The target is a DUF2577 domain-containing protein from Blautia.

Target sequence: MAQNITEIIRAIAEQSMPHIVIGYIQTVEPLEVILIDDINISLSDQSVIVPSGKQPLQAGDQWYLLAVNRNKIYYFLDKI

Starting nanobody, numbered sequentially along its chain: EVQLVESGGGLVQAGGSLRLSCVASGIGASLEYMAWYRQPPGNERDWVATIVKESTSYADSVKGRFTVSRDNAKNTLYLQMNSLEPEDTATYYCWDVSKRIWGQGTLVTVSS

Predicted starting complex, target first:
Amino acid sequence: MAQNITEIIRAIAEQSMPHIVIGYIQTVEPLEVILIDDINISLSDQSVIVPSGKQPLQAGDQWYLLAVNRNKIYYFLDKI
Amino acid sequence: EVQLVESGGGLVQAGGSLRLSCVASGIGASLEYMAWYRQPPGNERDWVATIVKESTSYADSVKGRFTVSRDNAKNTLYLQMNSLEPEDTATYYCWDVSKRIWGQGTLVTVSS
């Protein structure tokens, strides 16, 4: 039972842990970013944070993104 | 493994047209998430067009002149290039967005 509880807690923590994904910019206006590792997932401007120093974005570019808040918010880190 | 092979490049006069092909082969080959890029002589690769499922997008410099399409029965991606200009001279590459695989490229030369 303790290891079952530990496994449950670890699974919950892993779902909320920040991790790096790769985003491909399909369009800029409106913003549409395709996650390469799960190509069925498309992000809009409501799901991303783009630091001012990384704008403007260009279609066709690939970016490392930091996924946080259980994959609800994505920060633009660095261009590939 | 998946391989991409471009063809259809060549020499064409300004104002002419050319259709490029990109054939995908290998286990797991798919054309659902594809793009075209080009590399002018002595420059970096520039994005040209993307097709993701039913959605297409184009670089401003080619919009209205180039059209991307695919034929799933032939496992082939196409780039129809019309009203070609000398600035379109480049090696053209197809790119699988999901697998991150480049083709070998096909050279297009547009003479004035």

All structures and outcomes here were computed, and no binding was measured.

The predicted affinity conferred by V to L at position 97, in the binder's CDR3 loop, trailed that of the starting design, the first reference. Leucine is a longer hydrophobic side chain, but neither design had a reliable pose from which to explain the loss.

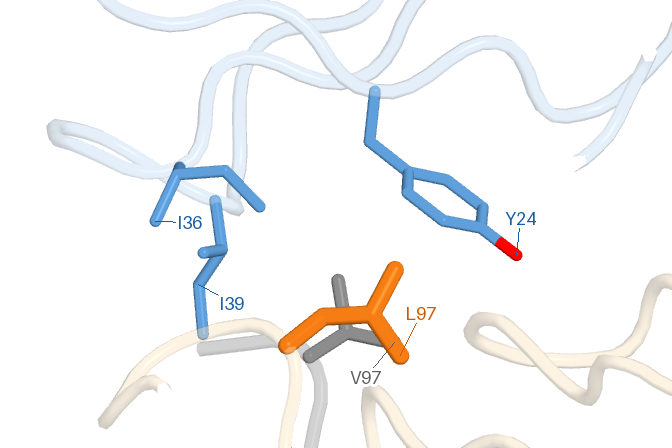
V to L at position 97, with the old side chain in gray, the new one in orange and target residues Y24, I36 and I39 in blue. These views use one predicted model apiece and draw its polar contacts as dashes; some don't hold up in repeat predictions, and the text doesn't count them.

The modelled affinity of the variant with R to H at position 100, set against the reference, came out behind. A long, positive CDR3 side chain became a shorter, mostly neutral ring, and the binder's placement remained uncertain.

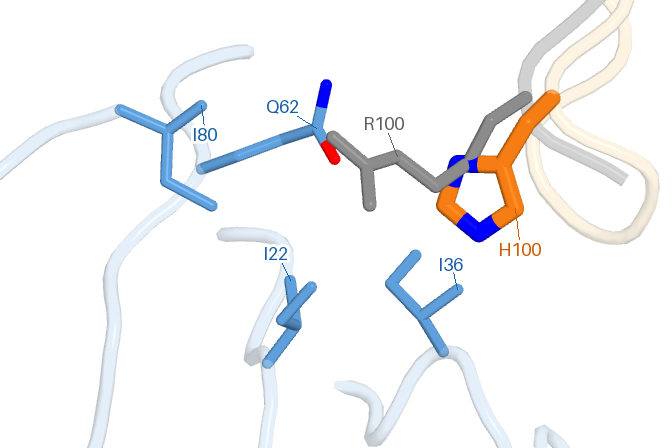
R to H at position 100, with target residues I22, I36, Q62 and I80.

What S to Y at position 57 did, basically, was reduce predicted binding. It put a bulky aromatic ring into CDR2, though there were no trustworthy contacts to interpret.

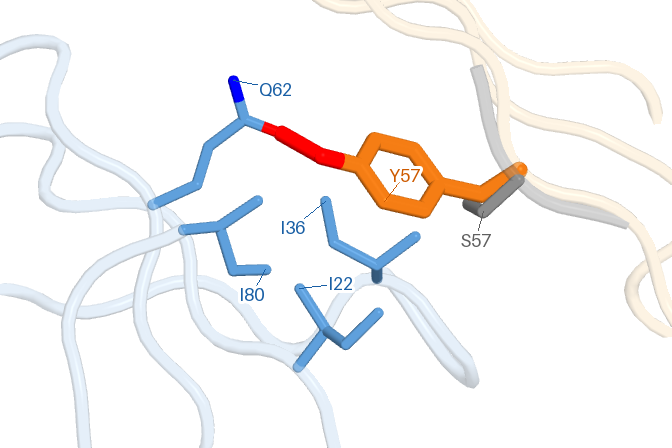
S to Y at position 57, with the old binder laid onto the new pose and target residues I22, I36, Q62 and I80.

Consider S to R at position 55, S to H at 98 and R to K at 100, which together worsened computed binding. CDR2 gained a positive charge and CDR3 kept one, but the pose was still unresolved.

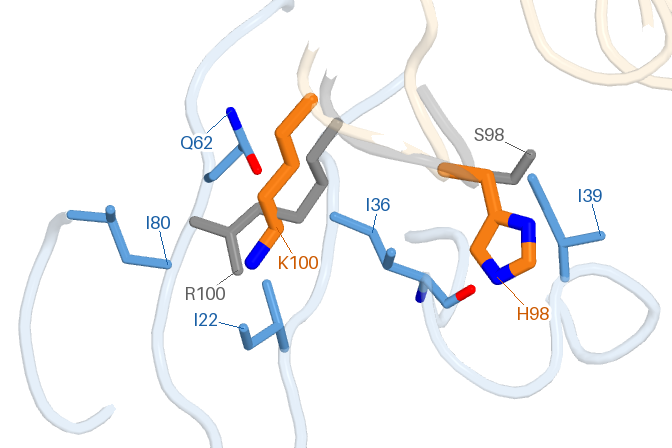
R to K at position 100 and S to H at 98, with target residues including I36, I39 and Q62.

The variant with R to N at position 100 was predicted to bind less strongly. A short, neutral amide replaced arginine, again without a dependable pose, and the starting design remained the reference.

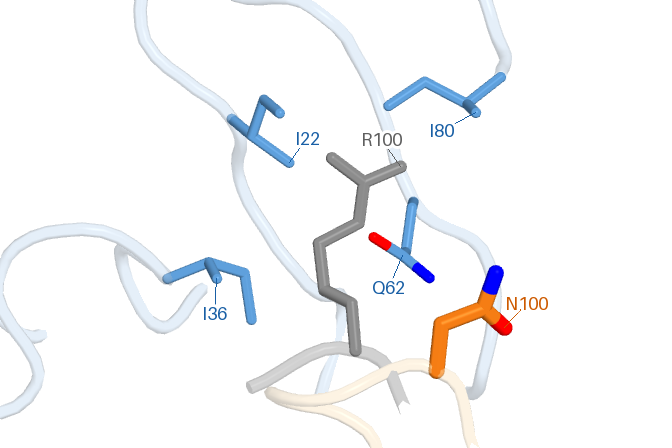
R to N at position 100, with target residues I22, I36, Q62 and I80.

With Y to F at position 33, in CDR1, the binder was predicted to grip the target better. A credible pose emerged, with F33 nestled against the target's Y24, I34, I36 and I39. Phenylalanine is tyrosine without the hydroxyl, so that polar group was probably costly to bury in this greasy patch. The variant became the reference.

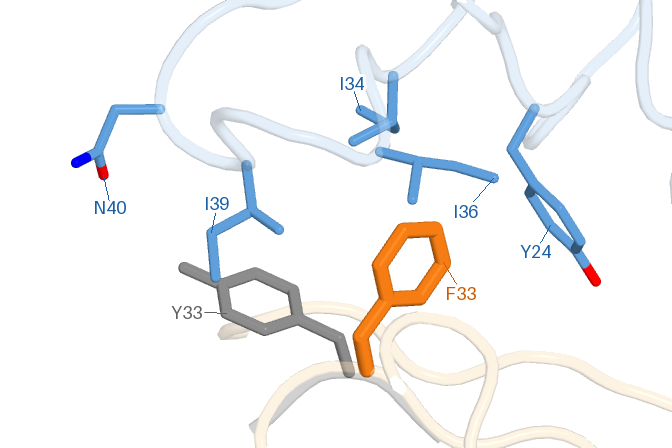
Y to F at position 33, with target residues Y24, I34, I36, I39 and N40.

The expected affinity conferred by T to I at position 56 roughly equalled that of the reference. Both side chains only grazed the target's Q26, suggesting that this CDR2 position contributed little. T56 stayed.

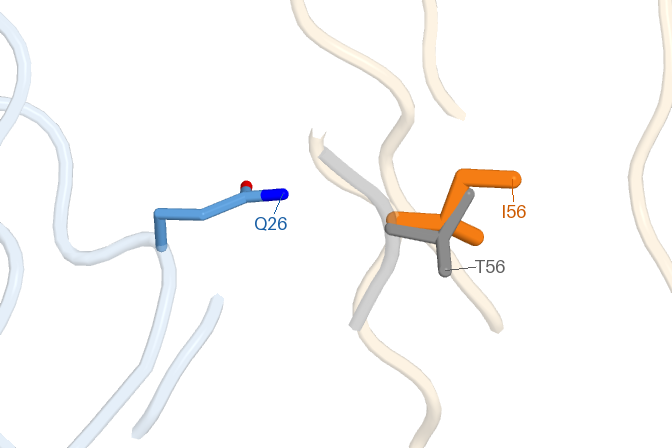
T to I at position 56, with target residue Q26.

For E to K at position 32, F to L at 33 and S to L at 98, computed affinity came out ahead of the reference. In CDR1, K32 rested against the target's I39 as glutamate had, while the smaller L33 kept target Y24 but let go of the isoleucines. In CDR3, L98 pressed against target I36 and I39, which serine had only brushed. Elsewhere, the binder's K53 lost its packing against I39, and its S57 lost a hydrogen bond to target Q26.

L98 may have taken over part of the hydrophobic patch from position 33, but no mutation can be credited alone. All three were carried forward.

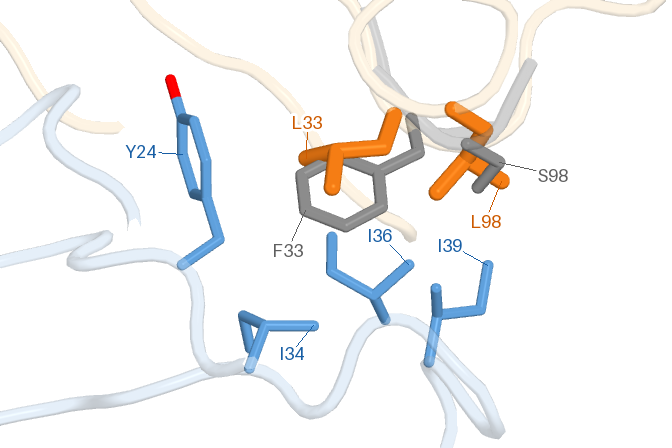
F to L at position 33 and S to L at 98, with target residues Y24, I34, I36 and I39.

What K to F at position 32 did was sharply reduce predicted binding. Lysine had lain against the target's I39, and phenylalanine left no reliable pose. Since glutamate had also made that contact, the site may suit a flexible chain with a polar tip.

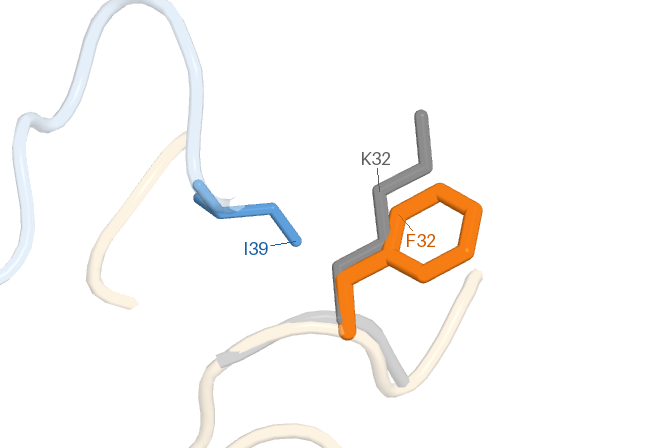
K to F at position 32, with target residue I39.

Consider K to V at position 32, S to Q at 57 and V to Y at 97, which greatly worsened modelled binding. The original residues had touched the target's I39, Q26 and Y24, respectively, with S57 also hydrogen bonding to the Q26 backbone. The variant could not be placed with confidence, perhaps because the larger residues at 57 and 97 crowded the interface.

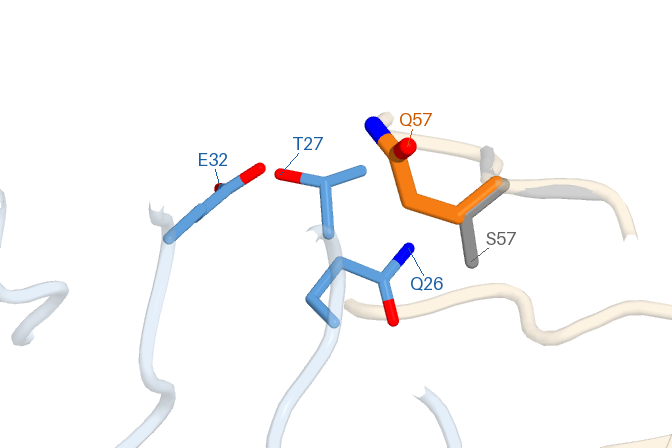
S to Q at position 57, laid onto the reference pose, with target residues Q26, T27 and E32.

The variant with S to Y at position 55, S to V at 57 and V to P at 97 was expected to bind far less strongly. S55 had hydrogen bonded to the target's Q26 and E32, S57 had bonded to the Q26 backbone, and V97 had leaned on target Y24. No clear pose survived. Losing the small hydrogen bonding side chains could explain this, as could proline constraining CDR3.

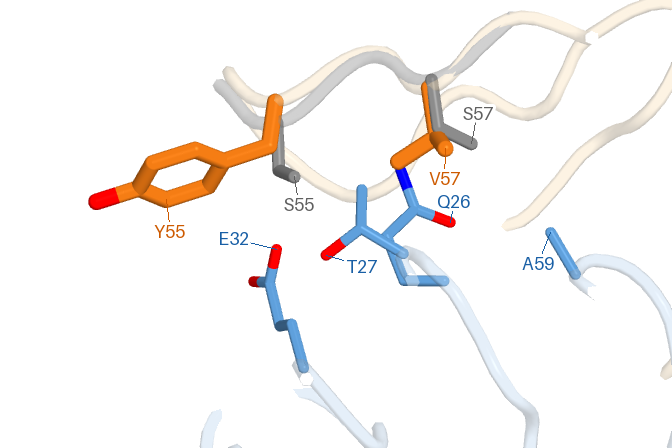
S to Y at position 55 and S to V at 57, laid onto the reference pose, with target residues Q26, T27, E32 and A59.

With T to L at position 50, I to Q at 51 and S to E at 57, the binder's predicted grip was much worse. T50 had packed against and hydrogen bonded with the target's Y24 and Q26, whereas I51 only skimmed Q26. Leucine has no hydroxyl, and glutamate adds length and charge at 57. Either might explain why the pose became uncertain.

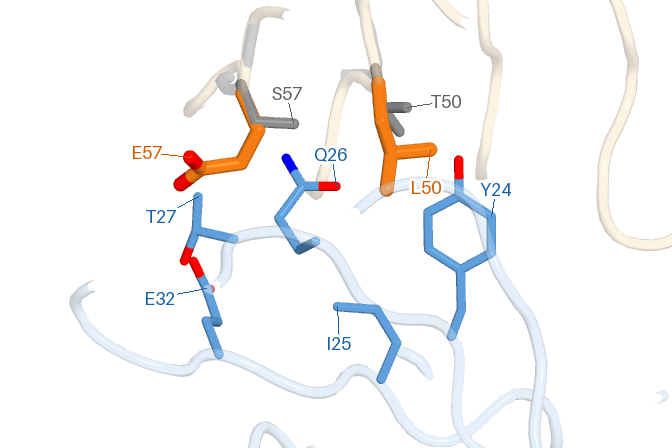
T to L at position 50 and S to E at 57, laid onto the reference pose, with target residues including Y24, Q26 and E32.

The computed affinity conferred by L to P at position 33, I to L at 51 and S to R at 57 trailed far behind that of the reference. The mutations replaced partners of both Y24 and Q26 on the target, and no convincing pose remained. Proline may have distorted CDR1, or arginine may have been too large for serine's place.

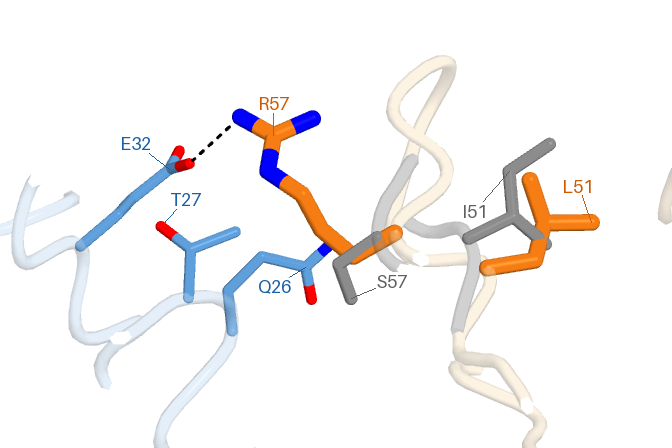
S to R at position 57 and I to L at 51, with target residues Q26, T27 and E32.

For T to N at position 50, L to I at 98 and R to P at 100, predicted affinity came out behind the reference. N50 kept the hydrogen bond to target Y24 and reached the backbone of I25 and Q26. However, I98 made only glancing contact with target I36 and I39, and P100 lost arginine's hydrogen bond to target Q62. These CDR3 losses plausibly hurt, though N50 may have too.

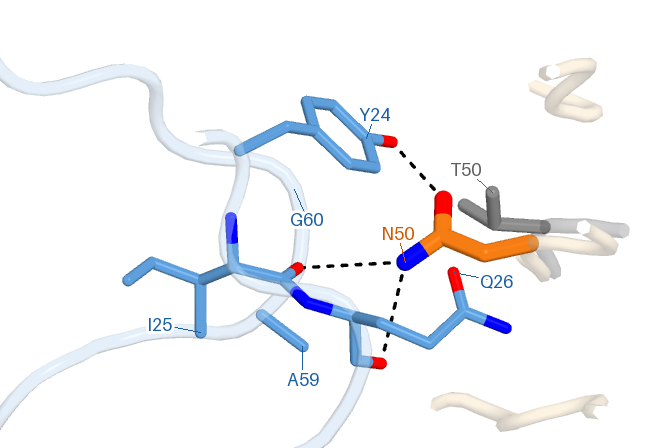
T to N at position 50, with target residues including Y24, I25 and Q26.

What T to S at position 50 did, basically, was give predicted binding a large boost. Serine kept the hydrogen bond and packing with target Y24, along with the bond from its own backbone to target Q26. It traded threonine's packing against Q26 for a side-chain hydrogen bond, and the binder's framework W47 gained a hydrogen bond to Y24. Removing a methyl group seemingly let these polar groups align. This variant became the reference.

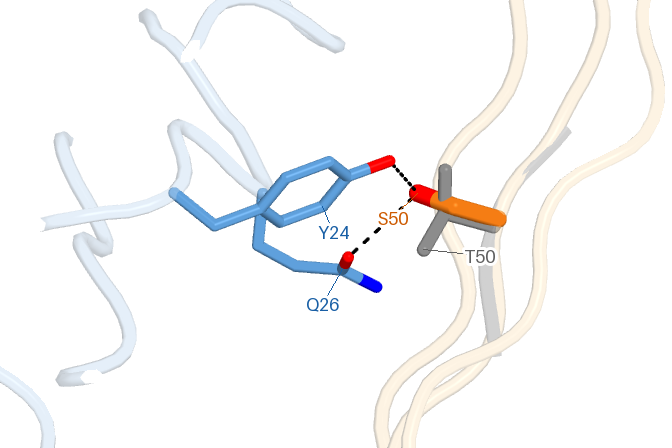
T to S at position 50, with target residues Y24 and Q26.

Consider S to A at position 50, which made computed binding far worse. Alanine lacks only the hydroxyl that had bonded to the target's Y24 and Q26, yet the pose became unreliable. Being small was apparently not enough.

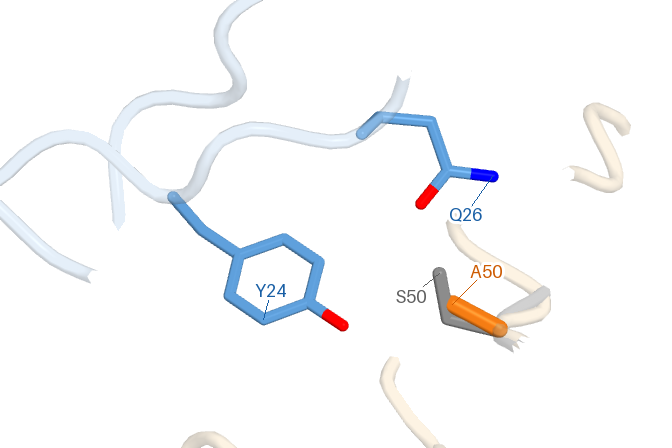
S to A at position 50, laid onto the reference pose, with target residues Y24 and Q26.

The variant with R to Y at position 100 was predicted to bind about as strongly as the reference. Both residues hydrogen bonded to the target's Q62, suggesting that reach and a polar tip mattered more than charge. R100 stayed.

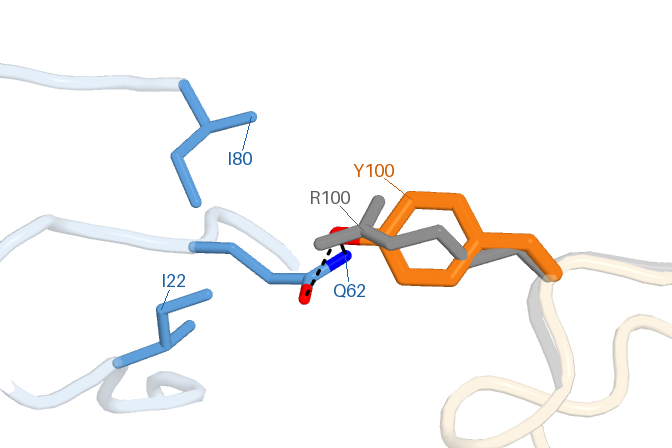
R to Y at position 100, with target residues I22, Q62 and I80.

With L to I at position 33, the binder's modelled grip was worse. I33 kept target Y24 and added I39, while the binder's K53 and V97 picked up target I39 and Q62, respectively. But binder W47 lost its hydrogen bond to Y24, and L98 slipped off I39. Branching nearer the backbone may have shifted the interface, trading valuable contacts for lesser ones.

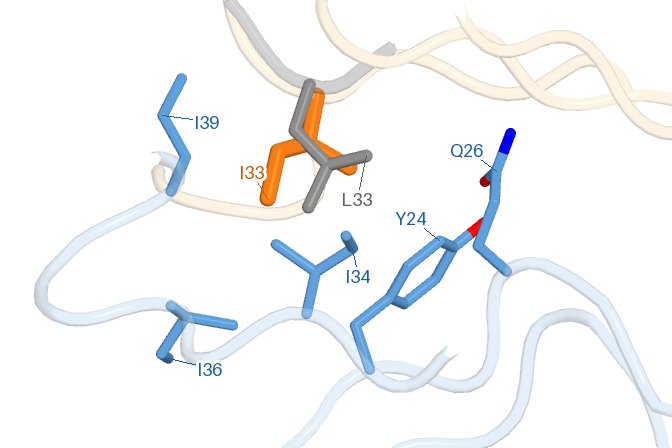
L to I at position 33, with target residues including Y24, I36 and I39.

The predicted affinity conferred by S to N at position 50 fell far short of that of the reference. Asparagine hydrogen bonded to target Y24 and the backbone of I25 and Q26. However, binder W47 lost its bond to Y24, and binder S57 shifted its packing from target Q26 to T27. The larger amide probably disturbed the arrangement that serine allowed.

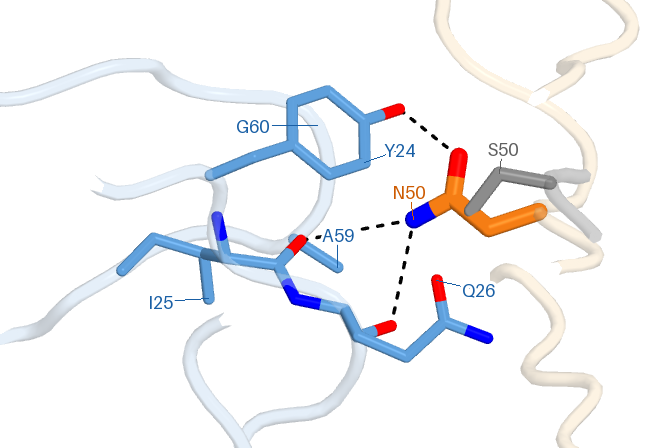
S to N at position 50, with target residues including Y24, I25 and Q26.

The best design overall carried E to K at position 32, Y to L at 33, T to S at 50 and S to L at 98. It was predicted to bind far better than the start, with moderate confidence in its interface.

Final sequence: EVQLVESGGGLVQAGGSLRLSCVASGIGASLKLMAWYRQPPGNERDWVASIVKESTSYADSVKGRFTVSRDNAKNTLYLQMNSLEPEDTATYYCWDVLKRIWGQGTLVTVSS

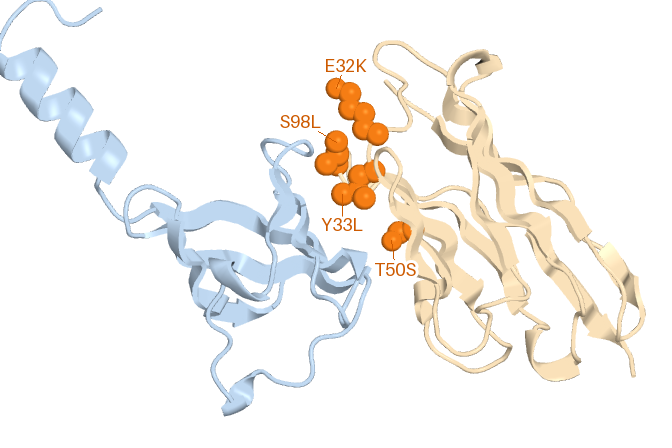
The final complex, with the target in pale blue, the binder in pale orange and side chains that differ from the start as orange spheres.

Against this target, the predictions favor small polar side chains facing the strand that carries Y24 and Q26. The clearest case is binder position 50, where serine beat threonine, alanine and asparagine. The binder's S55 and S57 extend the hydrogen bonding around target Q26 and E32, although, once a pose had emerged, they were only replaced alongside other mutations. From the framework, W47 bonds to target Y24 and Y37 to the backbone of target G60.

Beside that network, the predictions favor hydrophobic cover for the target's Y24, I34, I36 and I39, supplied by the binder's L33, V52, V97 and L98. Long side chains with polar tips suit the remaining sites, with lysine at 32 lying against target I39 and arginine or tyrosine at 100 reaching target Q62. They disfavor phenylalanine at 32, tyrosine or isoleucine at 33, probably bulk at 55 and 57, and enlarging the serine at 50 or removing its hydroxyl.